# Designing a minibinder for a bacterial immunity protein 35 domain

An isoleucine, flanked by a leucine and a tyrosine on a short helical stretch, gives this site its hydrophobic character, while nearby loops carry several acidic side chains. The target is a bacterial Immunity protein 35 domain-containing protein, and the binder is a 94-residue miniprotein. All structures and binding effects here are computed, not measured.

Target sequence: MEYEVAKQRVHKFINDRFDSDDELIIEDEGIIETDFGWVFPYDSKKFLESGELIYASVGNAPIIFDNRDESIHITGTAHDVDYYINQHQEYYNPQS

Starting binder: MKLKETEYGTIEVNLKEGKTIKEKAKDLKKEYPDESFEELAYGLFALKIYLKFGKNEVIFKNKKGKLVKIELEILEQSPDGVVKVIEFRVYEEQ

Predicted starting complex, target first:
Amino acid sequence: MEYEVAKQRVHKFINDRFDSDDELIIEDEGIIETDFGWVFPYDSKKFLESGELIYASVGNAPIIFDNRDESIHITGTAHDVDYYINQHQEYYNPQS
Amino acid sequence: MKLKETEYGTIEVNLKEGKTIKEKAKDLKKEYPDESFEELAYGLFALKIYLKFGKNEVIFKNKKGKLVKIELEILEQSPDGVVKVIEFRVYEEQ
Repeated sequence: MEYEVAKQRVHKFINDRFDSDDELIIEDEGIIETDFGWVFPYDSKKFLESGELIYASVGNAPIIFDNRDESIHITGTAHDVDYYINQHQEYYNPQS
Repeated sequence: MKLKETEYGTIEVNLKEGKTIKEKAKDLKKEYPDESFEELAYGLFALKIYLKFGKNEVIFKNKKGKLVKIELEILEQSPDGVVKVIEFRVYEEQ
């Protein structure tokens, strides 16, 4: 899958899955390319454009897109992003 | 310049991923009606910084251009790392 298509799927996923009044957008400067796909950090559009703290998302863990099976995975906030990348790479096996 | 403690709070948090501080503070205001919306928002912002950067303190300028410091302590966390209860202290420039 092309990067731009994967990015759009994640954008739709975060806005469909999370019950936010404000649009959520991917933080382009924080995107990480991996062997299996990409990691997409996100925050609210209003926060990224205004800097006003009331619009900042909280608990907004980065999203893994696995290009091997087109799956989307929510990481966590208890560890840095490299922990979740390594965990996914070690333990997630795209099988039928 | 002198920072003075202006607020102290202890709240249970229920983070829905993707929710903004505005949305979450509005929900928390229902549970903590004696806390101001601003103080709940400060506590949540300190939590965001802790979750993103591992820092127990945040310093920033508010809308009036005054320095604010928030100190955060995690009082309860589940075994898988999900934060449940926070304590925070707000210090503001006089």

The binder's loop at 15–20 and the start of helix 1 run along target residues 53–58. Helix 2 adds aromatic contacts with target L53 and two salt bridges. Each variant is compared with the parent sequence, meaning the best design so far, and only an improvement replaces it. Mutations always refer to the binder.

## The edges of the interface and helix 2

Taken as a set, L15→V + F37→P + G81→E appears binding-neutral in the prediction. In the binder's loop, L15 rests on target V58, whereas valine only grazes G59, and binder K24 picks up a V58 contact. Binder F37 in helix 2 and G81 in a loop merely brush target I54 and A78, and their replacements make no lasting contact. These peripheral contacts seem dispensable.

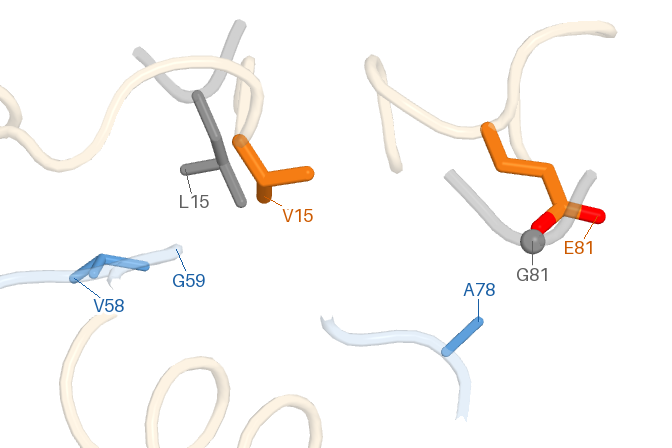
L15→V and G81→E near target V58, G59 and A78, with old side chains gray, new ones orange and target residues blue. Here and below, any dashes link polar atoms that lie close in one sampled model; the discussion ignores those that don't recur across predictions.

With L44→A + K48→L introduced in helix 2, predicted affinity falls sharply, and the model no longer places the binder reliably. Binder L44 only skims target V58, but K48 forms a salt bridge with D43, lies against A56, and hydrogen bonds to N60 and the S57 backbone. Leucine can make none of those polar interactions. That makes K48→L the likelier cause, though the two mutations are not separated.

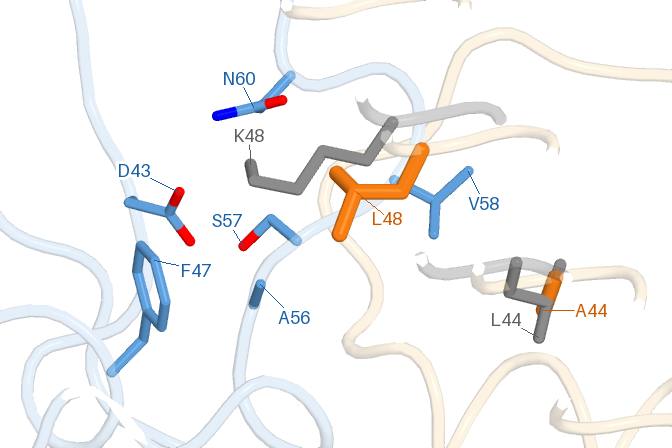
K48→L and L44→A beside target D43, A56, S57, V58 and N60.

## The loop leading into helix 1 and its neighbors

The modelled interface of L15→S + I21→P is likely worse than the parent's, with no dependable pose. Binder I21, early in helix 1, nestles against target L53, I54 and A56 and shares a backbone hydrogen bond with A56. Proline lacks a backbone NH and could disturb that pairing. Serine also removes hydrophobic surface near target V58, so either mutation may contribute.

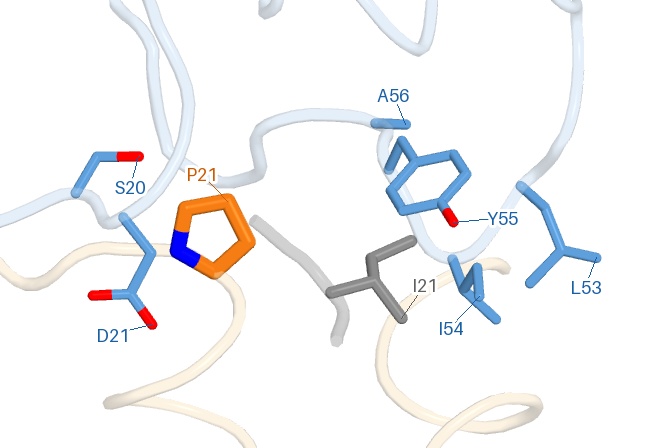
I21→P by target L53, I54 and A56, with the variant overlaid on the parent's pose.

E17→Y is predicted to be neutral for binding. The binder's loop glutamate leans on target F18, and tyrosine keeps that contact while also reaching G59. The extra contact brings no clear benefit, so E17 stays.

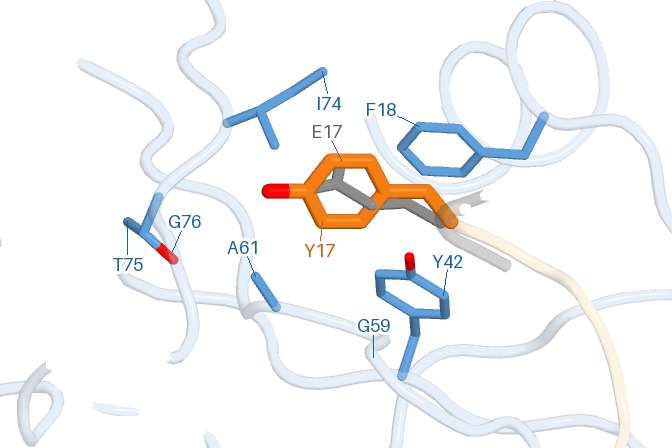
E17→Y near target F18 and G59.

Where T20→L is made, predicted affinity drops steeply and the binding pose becomes uncertain. Binder T20 sits against target Y55, just before helix 1. A threonine in such a position often caps a helix through its hydroxyl. Leucine is larger and cannot cap, so it may crowd the target or unsettle the local backbone.

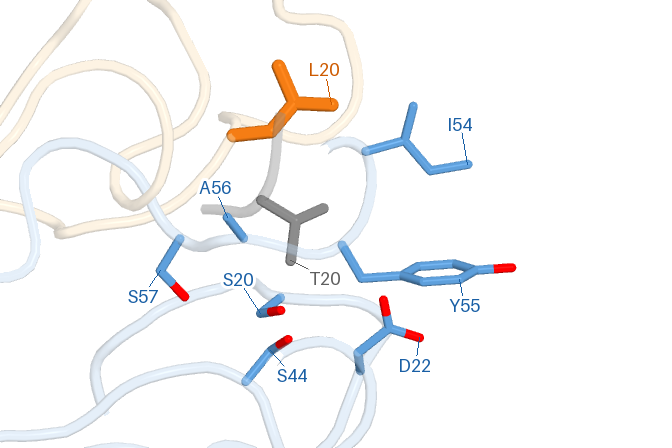
T20→L near target S20, Y55 and A56, with the variant superposed on the parent's pose.

With Y42→I, the modelled association seems to deteriorate, and no trustworthy complex emerges. Binder Y42 extends from helix 2 onto target L53. Isoleucine is hydrophobic too, but it is shorter and beta-branched, and probably cannot cover the leucine as the ring does.

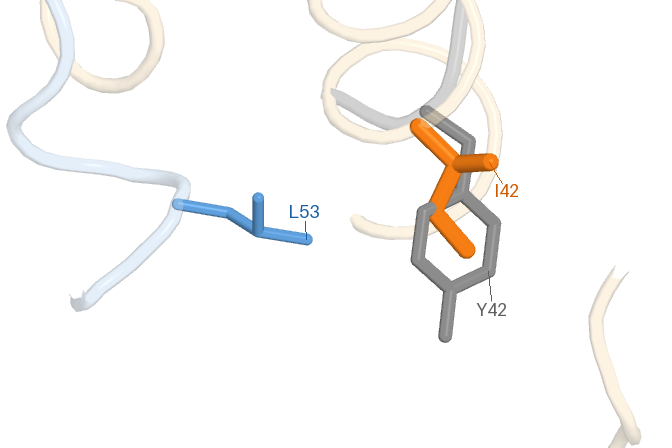
Y42→I opposite target L53.

Taken together, T20→F + D80→L appears to disfavor predicted binding, leaving the pose unresolved. Binder D80 is a loop residue that only brushes target A78, while T20 contacts Y55. Phenylalanine, like leucine before it, adds bulk and removes the hydroxyl. That fits a need for a small polar residue at 20, although D80→L may also matter.

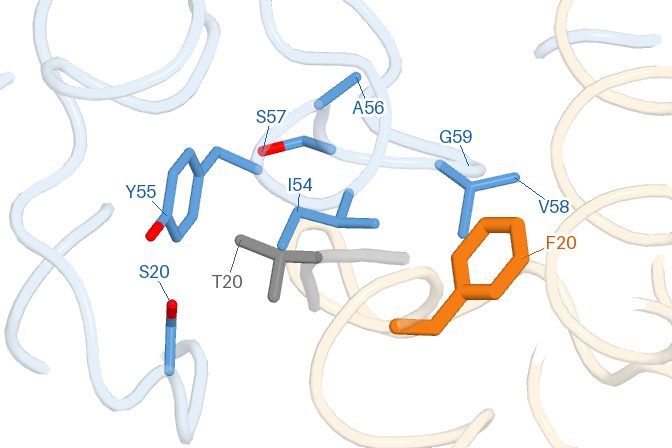
T20→F near target I54, Y55 and A56, with the variant laid over the parent's pose.

With K19→Y + A41→Y introduced, computed affinity falls and the binder has no well-defined placement. Binder K19 pairs its backbone with that of target V58, and A41 in helix 2 lies just within reach of L53. Tyrosine could in principle keep the backbone bond, so the contacts do not settle the cause. Crowding by either new ring is possible.

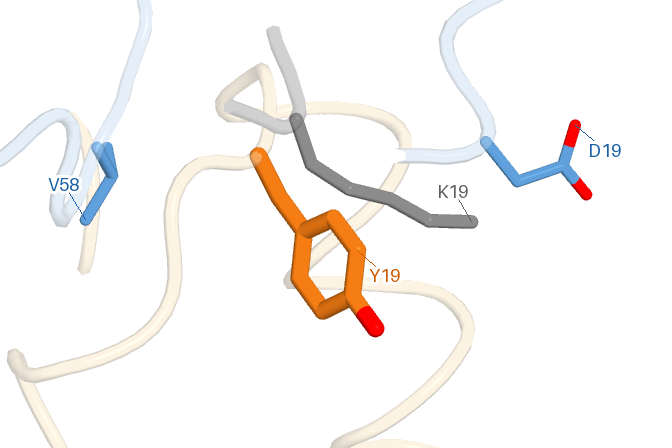
K19→Y beside target D19 and V58.

The interface of I21→V + E87→R is predicted to be better than the parent's. Binder V21 retains the isoleucine's contacts with target L53, I54 and A56, including the backbone bond, and binder F45 now reaches A56. Trimming one carbon may allow a closer fit. Position 87, on strand 4, makes no persistent contact before or after, but the charge reversal could suit this acidic target. Neither mutation can be credited alone, and both enter the parent sequence.

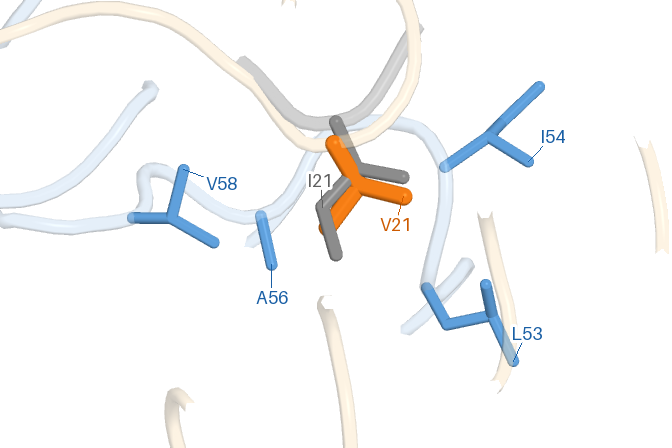
I21→V against target L53, I54, A56 and V58.

G18→V is predicted to be strongly favorable for binding. In the parent, this loop glycine offers only backbone hydrogen bonds, to target S20 and Y42. Valine trades them for side-chain contacts with target F18, L24 and N60, apparently filling a partly hydrophobic recess.

The neighboring residues adjust too. Binder T20 leaves target A56 and now touches and hydrogen bonds to D21. Binder E17 loses its contact with target F18, and E23 loses its bond to the D21 backbone. This single mutation accounts for the gain and is carried forward.

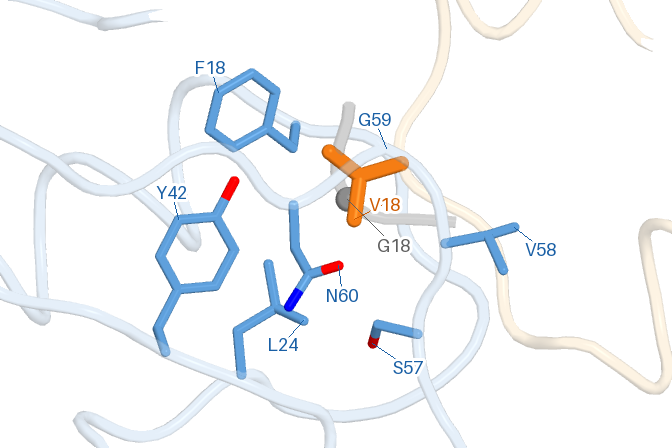
G18→V among target F18, L24, Y42 and N60.

## Where the two helices meet the target

Where E23→F + L47→F + L51→M is made, predicted affinity plunges and no reliable pose remains. Binder E23 in helix 1 touches target D21 despite their like charges. In helix 2, L47 has no stable target contact and L51 rests on T77. Removing a repulsion sounds helpful, but two new rings could disturb the interface or the binder's own packing. This variant cannot assign the loss to one position.

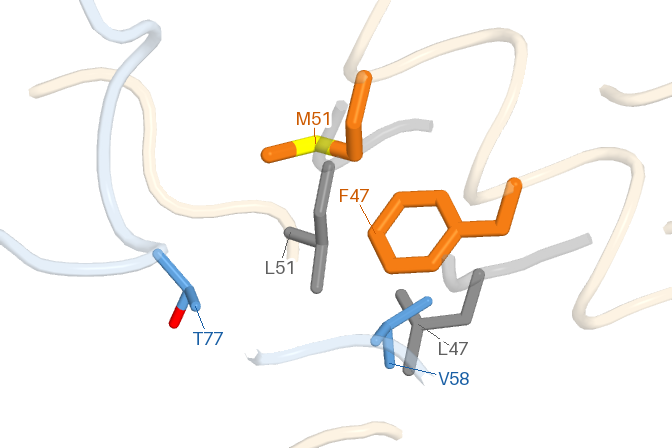
L51→M and L47→F near target V58 and T77.

With V21→F + A41→M + Y42→V, the modelled association seems to deteriorate badly, and the complex is poorly defined. All three binder positions face target L53. Phenylalanine may be too large for the space by I54 and A56, and methionine adds bulk at 41. Valine at 42 removes the aromatic ring, as the earlier isoleucine did. Their separate effects are unknown.

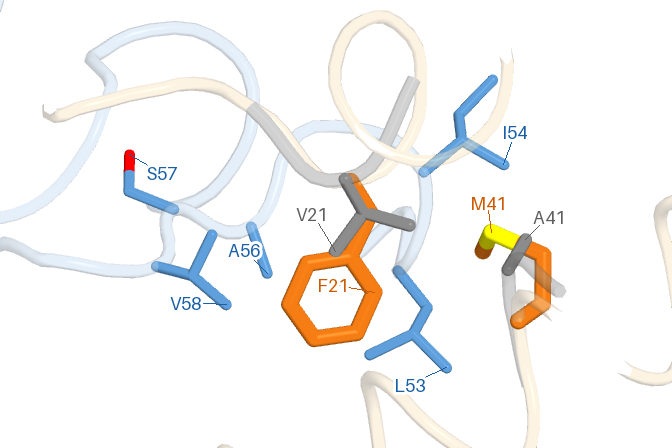
V21→F and A41→M near target L53, I54 and A56.

Taken as a group, D34→E + L51→M + V82→D appears to favor binding in the model. Binder loop position 34 stays clear of the target, M51 keeps the leucine's contact with T77, and loop residue D82 grazes T77 as well as A78. Elsewhere, binder V18 gains target G59 and V21 gains a backbone bond with I54, while the L15–V58 and V21–L53 contacts disappear.

This suggests a small change in how the binder sits, with no one mutation clearly responsible. It also shows that M51 can be accommodated. All three join the parent sequence.

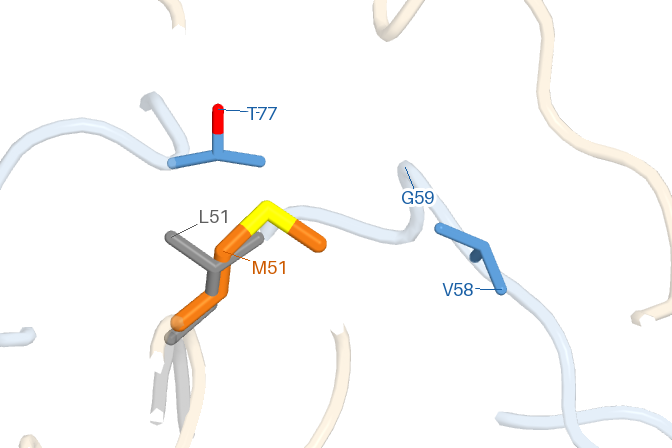
L51→M near target V58, G59 and T77.

With V21→T + D80→E introduced, predicted affinity falls a long way. Threonine keeps the contact with target I54 and the backbone pairing with A56, and adds a hydrogen bond to the A56 backbone. However, it loses the packing against A56 and the backbone bond with I54. Binder Y42 also comes off target L53, F45 comes off target F47, and position 80 loses its faint touch on A78.

Threonine is about the size of valine, so polarity in a hydrophobic spot is a plausible explanation. D80→E cannot be ruled out.

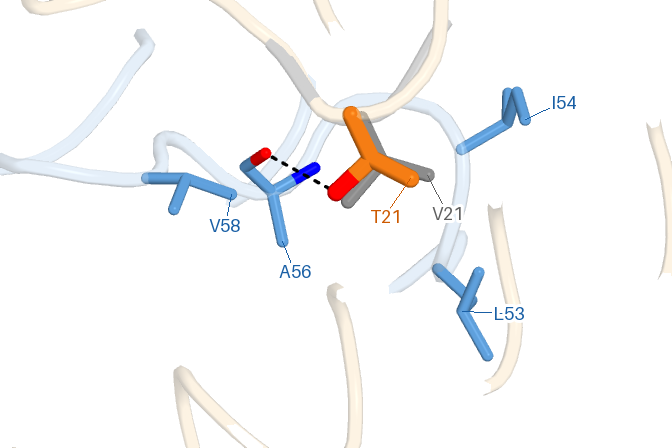
V21→T against target L53, I54 and A56.

## The charged residues around the hydrophobic patch

The computed interface of K19→Y + K24→W + K48→L is likely much worse than the parent's, with no credible pose. By now binder K19 hydrogen bonds to the target D19 backbone as well as pairing with V58, and K24 in helix 1 lies on V58. K48 still holds its polar network with D43, S57 and N60. Losing three positive charges probably suits this acidic surface poorly, but the mutations at 19 and 48 have only been seen in combinations.

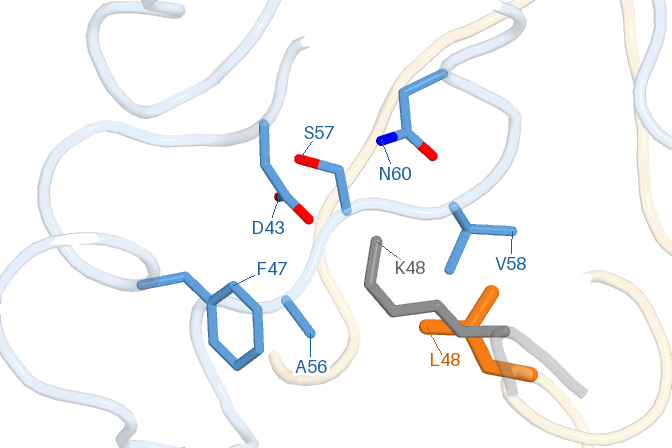
K48→L beside target D43, A56, S57 and N60.

K19→R + K24→P + K63→T is predicted to be highly unfavorable for binding, and the binder's position is uncertain. Arginine keeps the charge at 19, though with a different shape near target D19. Proline could distort helix 1 where binder K24 meets target V58. Threonine cannot replace the salt bridge from binder loop residue K63 to target E52. Any of these could contribute.

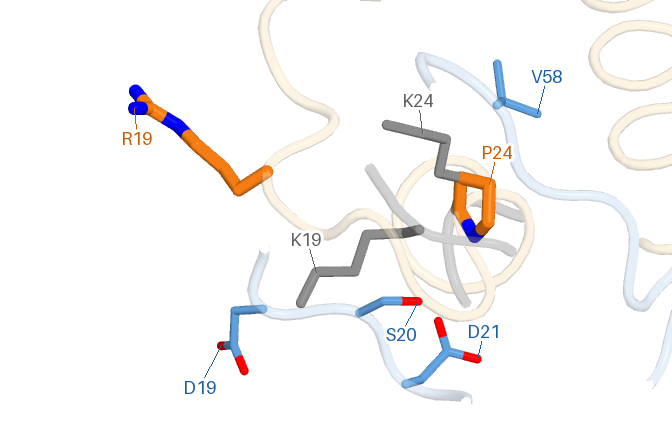
K19→R and K24→P near target D19, D21 and V58, with the variant overlaid on the parent's pose.

Where E23→F is made alone, predicted affinity drops severely and no convincing pose is found. This mutation could therefore explain the earlier loss with L47→F and L51→M. Although binder E23 sits close to the like charge of target D21, an aromatic ring is no remedy. The glutamate may stabilize the first turn of helix 1, or phenylalanine may fit badly at this polar edge. The contacts do not distinguish these possibilities.

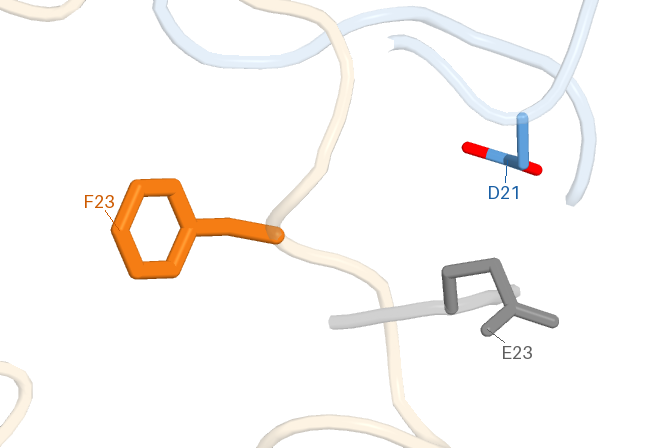
E23→F next to target D21, with the variant superposed on the parent's pose.

## What this target asks of a binder

The best design carries G18→V + I21→V + D34→E + L51→M + V82→D + E87→R. It is predicted to bind far better than the starting sequence, with a confidently modelled interface.

Final binder: MKLKETEYGTIEVNLKEVKTVKEKAKDLKKEYPEESFEELAYGLFALKIYMKFGKNEVIFKNKKGKLVKIELEILEQSPDGDVKVIRFRVYEEQ

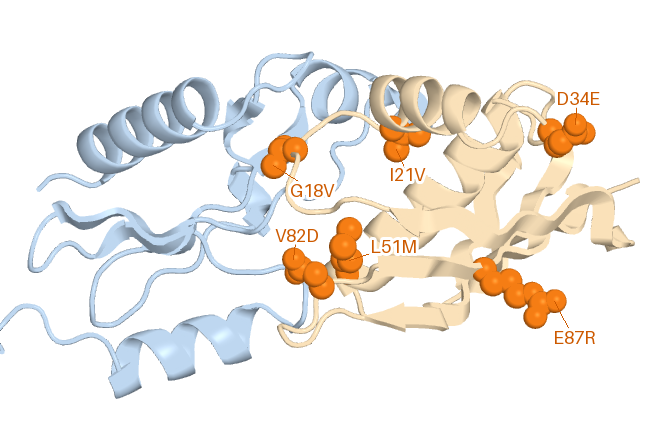
The final complex, with the target pale blue, the binder pale orange and side chains that differ from the start as orange spheres.

The predictions favor a binder whose residues 19–22 pair their backbone with target I54, A56 and V58, flanked by compact hydrophobic side chains. Valine at 18, against target F18, L24, G59 and N60, is the clearest single gain. Position 21 seems to prefer a small, nonpolar side chain, and position 20 a small polar one such as threonine, near target D21 and Y55.

On helix 2, the favored design keeps aromatic Y42 and F45 over target L53, with methionine at 51 against T77. Binder K48, K52 and K63 form salt bridges with target D43, E27 and E52, although none was tested alone. Positions 15 and 17 appear to allow some variation.

The predictions argue most directly against leucine at 20, isoleucine at 42 and phenylalanine at 23. Evidence from combined mutations also cautions against proline in helix 1, a bulky or polar residue at 21, large side chains at 41, and replacing the lysines at 19, 24, 48 or 63.